# Side-chain swaps in a minibinder against ADP-ribose pyrophosphatase

The target is a gammaproteobacterial ADP-ribose pyrophosphatase, possibly one domain of the full protein. Its site spans a largely hydrophobic sheet surface, an exposed strand edge and nearby loops and helices. A 74-residue minibinder lays its first helix across the sheet and pairs its first strand with the edge.

Target sequence: MLKPDNLPVTFGKNDVEIIARETLYRGFFSLDLYRFRHRLFNGQMSHEVRREIFERGHAAVLLPFDPVRDEVVLIEQIRIAAYDTSETPWLLEMVAGMIEEGESVEDVARREAIEEAGLIVKRTKPVLSFLASPGGTSERSSIMVGEVDATTKTQAVFTVWLMKTKIFAFMW

Starting binder sequence: DLSDPFSTKSPKFREYVLIMVKIILDNAYKAGLGKNGIVIIEDDTDSGDYILDVPLATENFAAVAKRVDAILDK

This is the structural model for those sequences.
């Protein structure tokens, strides 16, 4: 497989015309309707396209890692949205939280590590980010790895799992 | 320093990139993104050298790991 440095895309923001953005529902988060046109590969602009986008902000994510024990720390959390599409809606997840105004990714990762797993993070390193569902949400999740002492974990609201890194070699 | 597990040159860095990718893809699948979904994963290290598009229909771990290894071997 070729090593990608950049996505092979043809168009940029200048190939999009935002006609309107209308809030359809405003609760704690919002559901917005984007009305727009975009460049087609034949050079013409599209007819108006409508997309409903869930606007809930962005997330910070932490993989807590104990280099002495060679273990990662994960949490088990109920996600009702997985009820109909998984054998169980209880998912094994990394530590995560929504980024609030004025917070960095690291700030959130550190506070959520304490709140969700009782872990003090010694140092962090940014690793990757991802868009899990860009067809329906603008949310971006930014993931750090963080050094912890896994023996200090606390199970409170969530079940906390210690897993040797080698176990992931065959979990697919 | 290859002995520092937080160095991007260490074998451990490669391991937790793979762990993160596995967790992302597993949970996306369980949340119902289905075989037509695509997860876009971007390098957020100082180097910024890779972007990985993962169609969920190709969730063979060996294949995904090989793609990740090829990207990281730059």
């Amino acid at each position: 497989m070729l090593k990608p440095d950049n996505l092979p895309v043809t168009f940029g923001k200048n190939d999009v015309e935002i006609i309107a953005r209308e809030t359809l529902y405003r609760g704690f988060f919002s559901l917005d309707l984007y009305r727009f046109r975009h460049r087609l590969f034949n050079g013409q602009m599209s007819h108006e396209v409508r997309r409903e986008i869930f606007e809930r902000g962005h997330a910070a994510v932490l993989l807590p890692f104990d280099p002495v024990r060679d273990e990662v720390v994960l949490i088990e959390q109920i996600r009702i949205a997985a009820y109909d599409t998984s054998e169980t809606p209880w998912l094994l997840e990394m530590v995560a939280g929504m980024i609030e105004e004025g917070e960095s990714v690291e700030d959130v990762a550190r506070r959520e590590a304490i709140e969700e797993a009782g872990l003090i993070v010694k140092r962090t390193k940014p690793v990757l980010s991802f868009l899990a569902s860009p067809g329906g949400t603008s949310e971006r999740s930014s993931i750090m790895v963080g050094e912890v002492d896994a023996t200090t974990k606390t199970q409170a609201v969530f079940t906390v799992w210690l897993m040797k890194t080698k176990i992931f070699a065959f979990m697919w | 320093d290859l002995s520092d597990p937080f160095s991007t040159k260490s074998p451990k860095f490669r391991e937790y990139v793979l762990i993160m990718v596995k967790i992302i893809l597993d949970n996306a699948y369980k949340a119902g993104l289905g075989k037509n979904g695509i997860v876009i994963i971007e390098d957020d290290t100082d180097s910024g050298d890779y972007i990985l598009d993962v169609p969920l229909a190709t969730e063979n771990f060996a294949a995904v790991a090989k793609r990740v290894d090829a990207i990281l071997d730059k």

All structures and outcomes here are model predictions, and none has been checked by experiment. Each round is compared with the template, the best design up to that point. Swapped residues belong to the binder, and the partners they touch belong to the target.

## Round 1: I24L + D43L + Y50F

Ile24, in the first helix, rests against target Phe130 and Ile143. The strand residues Asp43 and Tyr50 only graze Val127 and Leu128, with Tyr50 also near Pro4. Predicted affinity increases, and the variant becomes the template. Leu24 keeps Phe130, Leu43 settles against Leu128, and Phe50 brushes Asn6. Removing a charge beside hydrophobic residues plausibly helps, although this round cannot separate the swaps.

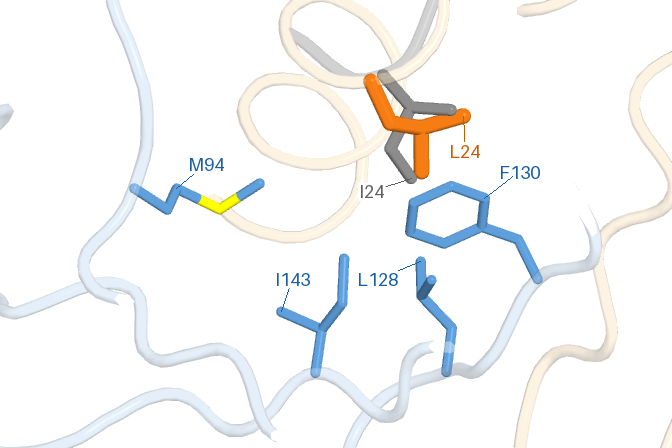
I24L near target Met94, Leu128, Phe130 and Ile143, with the old side chain gray, the new one orange and target residues blue. Throughout, dashed lines are the polar contacts of just the one model drawn; the description keeps to bonds found in a majority of the models.

## Round 2: D44Y

Asp44, in the first strand, touches target Val127 and shares a backbone hydrogen bond with it. The swap is predicted to be advantageous and is carried forward. Tyr44 retains that bond, lies across Pro126, Val127 and Leu128, and hydrogen-bonds to Ser129. Its ring probably covers nonpolar surface that a short carboxylate cannot.

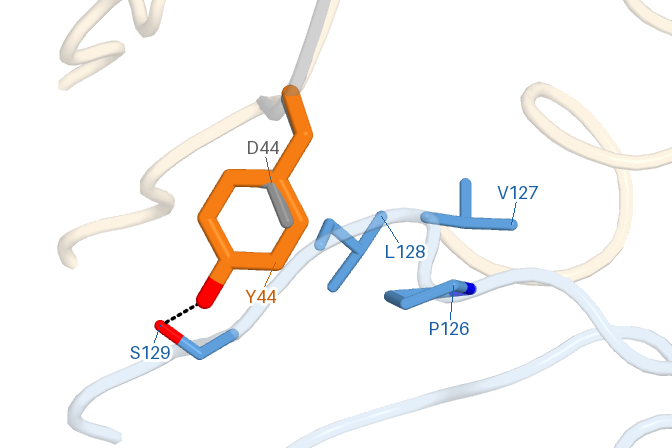
D44Y beside target Pro126, Val127, Leu128 and Ser129.

## Round 3: M20F

Met20 reaches from the first helix to target Leu63, Met94, Val127, Leu128, Ile143 and Val145. The variant underperforms in silico and is dropped. Phe20 gains Phe130 but loses Leu63, Val127 and Val145, suggesting that a rigid ring fits this patch less well than an aliphatic chain.

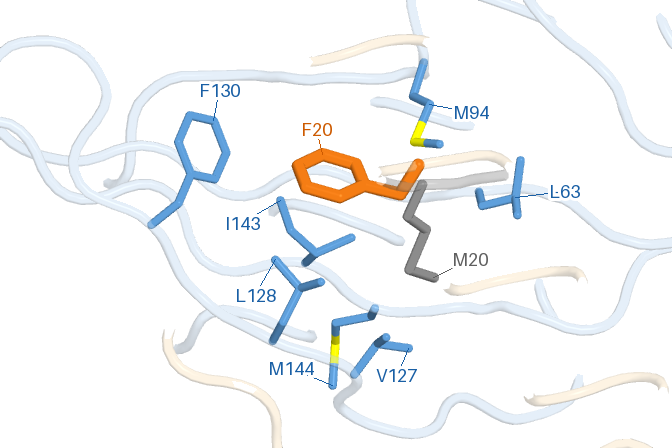
M20F among target Leu63, Met94, Val127, Leu128, Phe130 and Ile143.

## Round 4: I38K + L43D + F50Y

Ile38 lies loosely by target Leu131, Ala132 and Pro134, Leu43 contacts Val127 and Leu128, and Phe50 meets Asp5. Predicted affinity is far lower, so the template stands. Lys38 remains peripheral and Tyr50 reaches Leu128, while Asp43 loses Leu128 and only skims Val127. Restoring a charge at this hydrophobic spot is a likely cause, though not an isolated one.

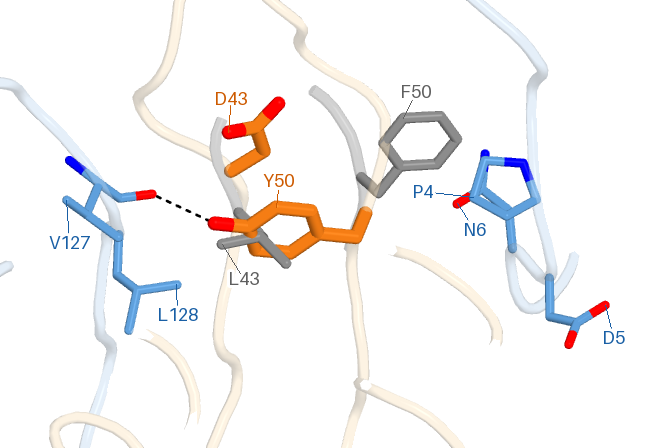
F50Y and L43D near target Pro4, Asp5, Asn6, Val127 and Leu128.

## Round 5: E15L + L18K + I51H

In the first helix, Glu15 hydrogen-bonds to target Thr165 but sits near the like-charged Asp70, and Leu18 touches Trp172. Ile51, in the second strand, contacts Asn6 and bonds to it through the backbone. The swaps are predicted to be tolerated, without gain, and are not kept. Leu15 finds Leu162, whereas Lys18 and His51 make only faint contact. Relief of charge repulsion may offset the lost interactions.

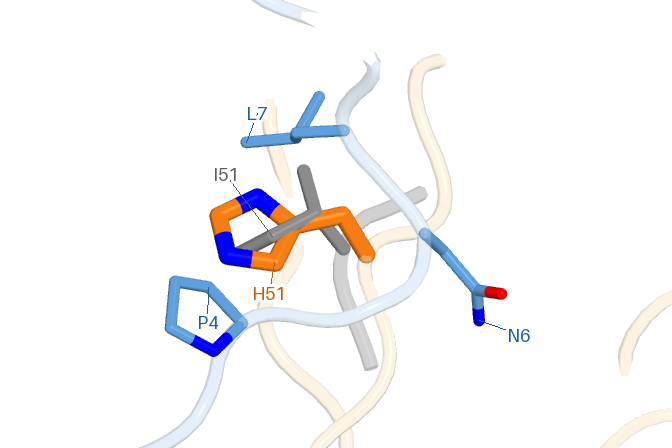
I51H beside target Pro4, Asn6 and Leu7.

## Round 6: N27E + F50S + K74D

Asn27, in the first helix, touches target Leu91 and hydrogen-bonds to the Leu92 backbone. Phe50 meets Asp5, and the terminal Lys74 meets Pro4. Predicted affinity is about the same, and the template stays. Glu27 keeps Leu91 but loses the bond and approaches the like-charged Glu93, while Ser50 and Asp74 disengage. The contacts do not explain why this costs so little.

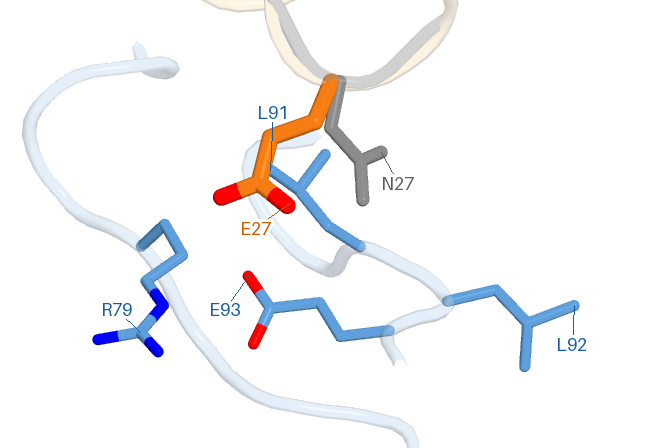
N27E near target Arg79, Leu91, Leu92 and Glu93.

## Round 7: F6Q + E42S

The loop residue Phe6 lies against target Phe65, Arg123, Thr124, Lys125 and Val145. Glu42 pairs with the Ser129 backbone and forms a salt bridge with Arg140. The variant performs on a par with the template in silico and is set aside. Gln6 still reaches Arg123 and Lys125, and Ser42 preserves the backbone pairing, so the salt bridge appears dispensable.

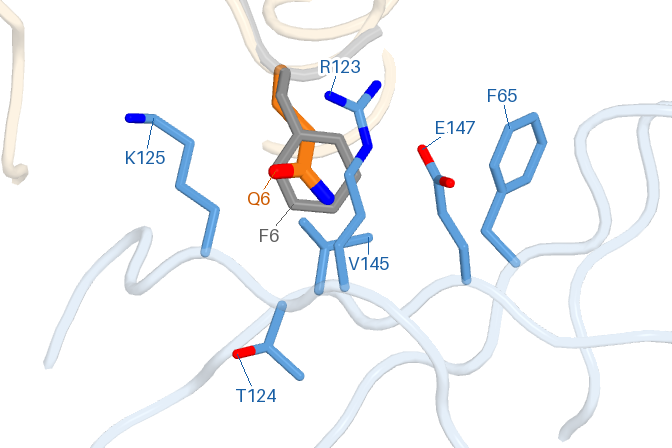
F6Q near target Phe65, Arg123, Thr124, Lys125 and Val145.

## Round 8: I19R

Ile19, in the first helix, contacts target Leu63, Thr165 and Phe168. Predicted affinity hardly moves, and isoleucine is retained. Arg19 touches Val72 and Ile167 and hydrogen-bonds to the backbone of Lys164, Thr165 and Lys166, apparently trading hydrophobic contact for polar bonds of similar worth.

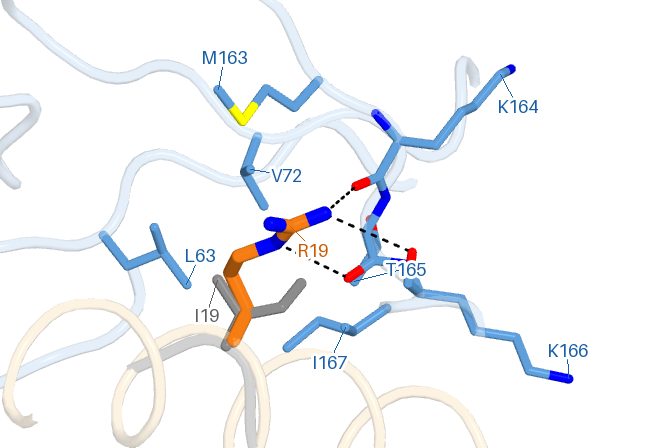
I19R near target Leu63, Val72, Lys164, Thr165, Lys166 and Ile167.

## Round 9: V39K + F61E

Val39, in the first strand, sits against target Phe130 and Ala132, and Phe61, in the second helix, against Trp172. The pair is expected to hurt and is discarded. Lys39 gains a backbone bond with Leu131 but gives up both former contacts, while Glu61 stays on Trp172. Each puts a charge where a hydrophobic side chain met an aromatic ring, so either could be responsible.

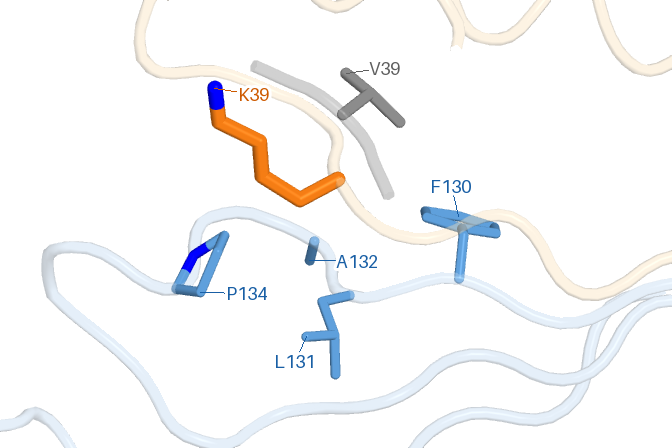
V39K beside target Phe130, Leu131, Ala132 and Pro134.

## Round 10: F6R + K22I + I71N

Phe6 occupies the patch around target Arg123 and Lys125. Lys22, in the first helix, touches Met171, and Ile71, in the second, touches Asp5. The combination is predicted to be severely damaging and is dropped. The variant cannot be placed reliably on the target, so contacts offer no explanation. Arg6 might be repelled by the basic patch, or Asn71 might weaken the binder's fold.

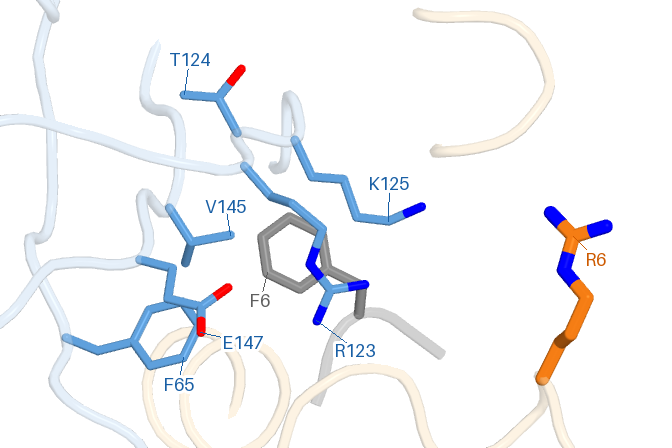
F6R, laid onto the earlier design's pose, near target Phe65, Arg123, Lys125 and Val145.

## Round 11: Y16L + D49N

Tyr16, in the first helix, contacts target Phe65, Val72 and Val145, and Asp49, in the second strand, makes a backbone hydrogen bond to Asn6. The variant outperforms the template in silico and replaces it. Leu16 nestles against Leu63 and Phe65, while Asn49 loses the bond and only brushes Lys3 and Asn6. Shedding a hydroxyl on the hydrophobic sheet may help, as may removing a negative charge, but neither swap is tested alone.

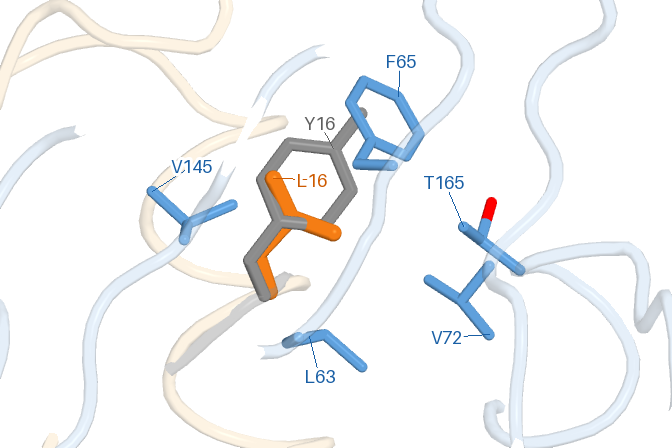
Y16L near target Leu63, Phe65, Val72 and Val145.

## Round 12: L16F + I40V

Leu16 touches target Leu63 and Phe65, while Ile40 pairs with the Leu131 backbone and contacts Pro134. Predicted affinity is essentially unchanged, and neither swap is kept. Phe16 adds Val145, and Val40 preserves the pairing while shifting its contact to Leu131. Position 16 thus seems to accept either an aliphatic or an aromatic hydrophobe.

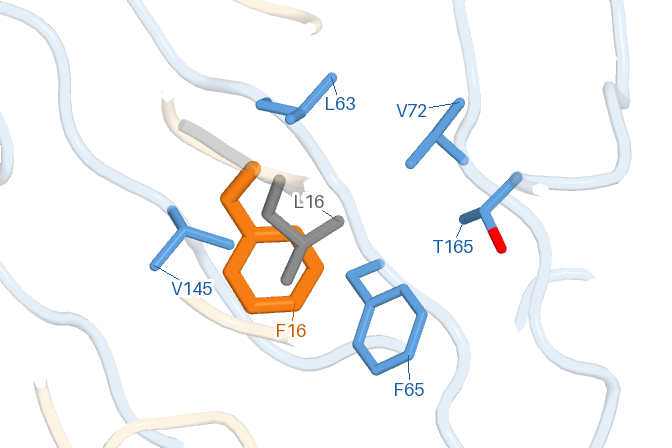
L16F near target Leu63, Phe65, Val72 and Val145.

## Round 13: M20I + L33D

Met20 covers target Leu63, Met94, Val127, Ile143 and Val145, and the loop residue Leu33 touches Ser133. These swaps are predicted to be neutral and are not adopted. Asp33 loses its contact, and Ile20 exchanges Val145 for Leu128. Unlike phenylalanine, isoleucine holds on to Leu63 and Val127, which may be why it is tolerated.

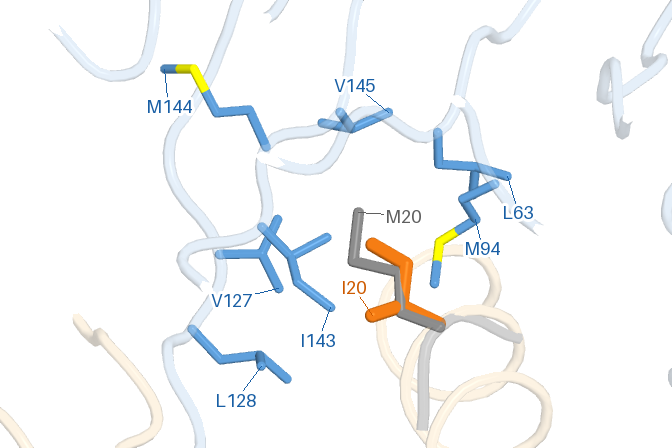
M20I among target Leu63, Met94, Val127, Leu128, Ile143 and Val145.

## Round 14: L43N

Leu43 lies against target Val127 and Leu128 at the strand edge. Predicted affinity decreases sharply, so leucine stays. Asn43 scarcely reaches either residue, and binder Val39 loses target Phe130. Because asparagine is neutral and close to leucine in size, this single swap suggests that the position needs hydrophobicity, beyond a mere absence of charge.

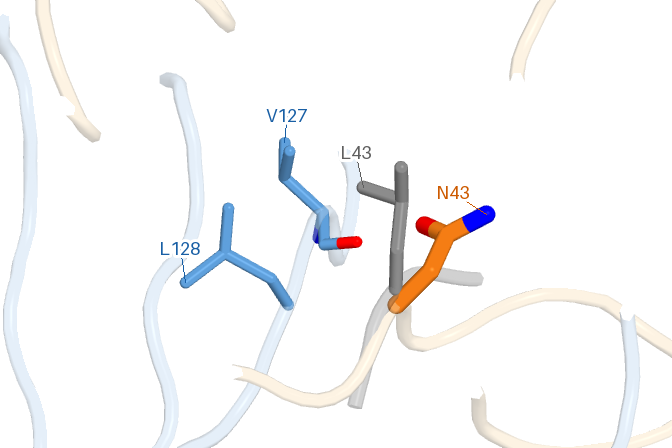
L43N beside target Val127 and Leu128.

## Round 15: V17A + F50Y

Val17, in the first helix, touches target Val127, and Phe50 meets Lys3 and Asp5. Predicted affinity is comparable, leaving the template in place. Ala17 only grazes Val127 and Leu128, and Tyr50 keeps Asp5. Tolerance of Tyr50 here points further toward L43D as the main liability in round 4.

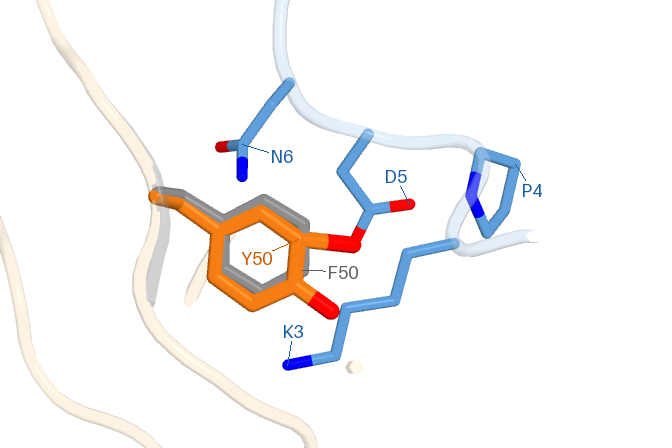
F50Y near target Lys3, Pro4, Asp5 and Asn6.

## Round 16: A65V

Ala65, in the second helix, makes only glancing contact with target Trp172. The swap is expected neither to help nor to hurt and is not kept. Val65 reaches the tryptophan properly, but this terminal residue may be too exposed for the extra contact to matter.

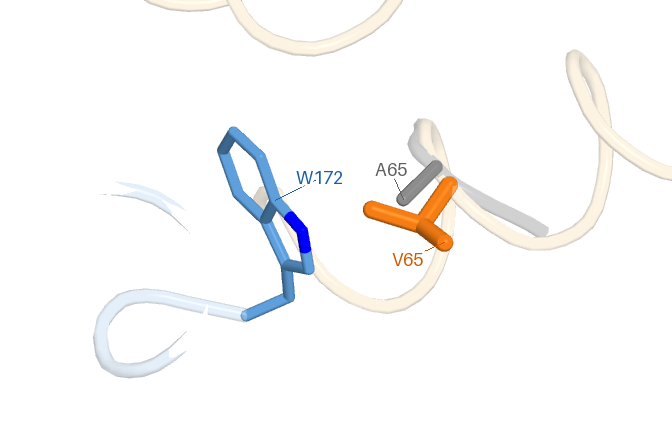
A65V beside target Trp172.

## Round 17: A31E

Ala31, at the end of the first helix, sits loosely by target Ala81, Ala82 and Thr85. The swap is predicted to be tolerated without benefit, and alanine remains. Glu31 gains contact with Leu91 but approaches the like-charged Glu93, effects that may cancel.

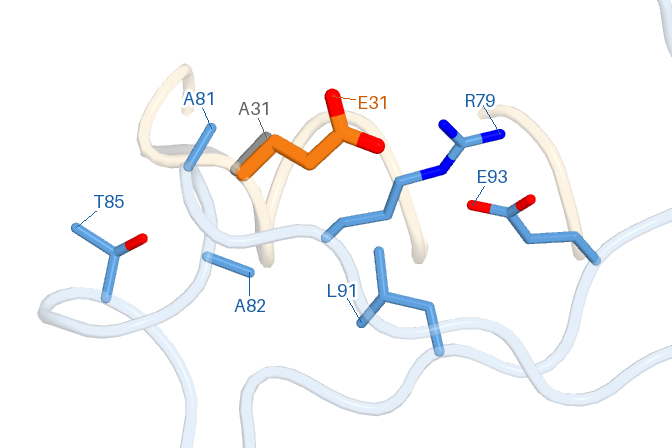
A31E near target Ala81, Ala82, Thr85, Leu91 and Glu93.

## Round 18: F6N + K30L + I38W

Phe6 spans target Arg123 to Lys125 and Val145 to Glu147. Lys30, in the first helix, touches Ser86 and Leu91 and makes a backbone bond to Thr85, while Ile38 hovers near Leu131, Ala132 and Pro134. Predicted affinity is lower, and the variant is discarded. Leu30 and Trp38 mirror the old contacts, but Asn6 disengages, and binder Asp4 loses its salt bridge to target Arg123. Asparagine may be too short to anchor this loop as glutamine can, though its effect is not isolated.

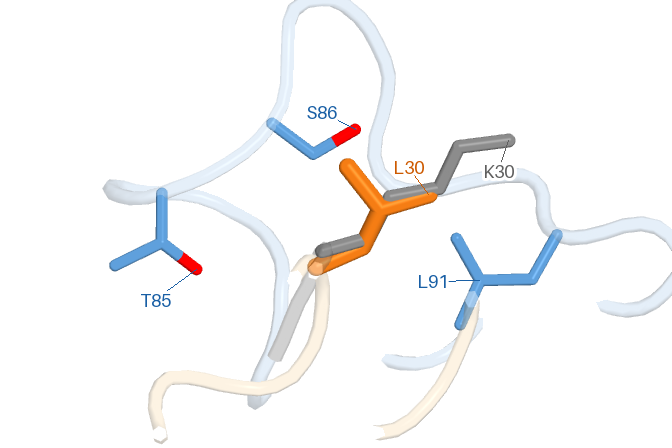
K30L beside target Thr85, Ser86 and Leu91.

## The resulting design

The best design is the template from round 11, carrying Y16L + I24L + D43L + D44Y + D49N + Y50F. Its predicted affinity is far higher than that of the start, and its interface is modelled with confidence.

Final binder sequence: DLSDPFSTKSPKFRELVLIMVKILLDNAYKAGLGKNGIVIIELYTDSGNFILDVPLATENFAAVAKRVDAILDK

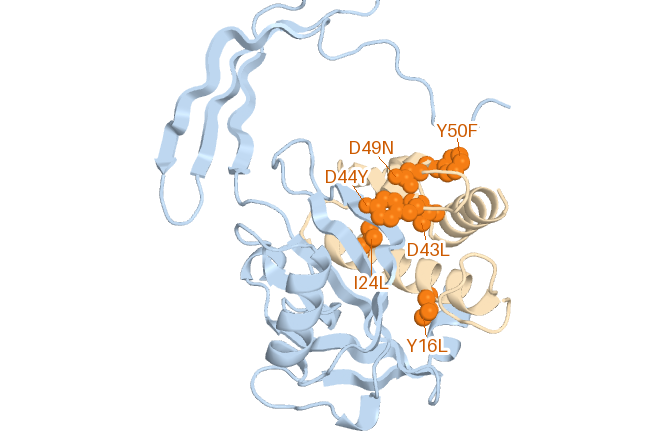
The final complex, with the target pale blue, the binder pale orange and side chains that differ from the start as orange spheres.

## What the predictions favor

The predictions favor a binder strand whose positions 40, 42 and 44 pair with the backbone of target Leu131, Ser129 and Val127, backed by nonpolar side chains. The clearest preferences are leucine at binder position 43, against target Val127 and Leu128, and tyrosine over aspartate at 44.

On the helix, they favor an aliphatic residue, methionine or isoleucine, at position 20 and leucine or phenylalanine at 16, facing the sheet around target Leu63 and Phe65. Position 6 appears to want a side chain that stays against target Arg123 and Lys125, as phenylalanine and glutamine do. Binder positions 19, 31, 50 and 65 are more permissive.

The swaps to avoid are a polar residue at 43 and phenylalanine at 20. Charges at 39 and 61, and arginine or asparagine at 6, are also suspect, though they were tried only in combination.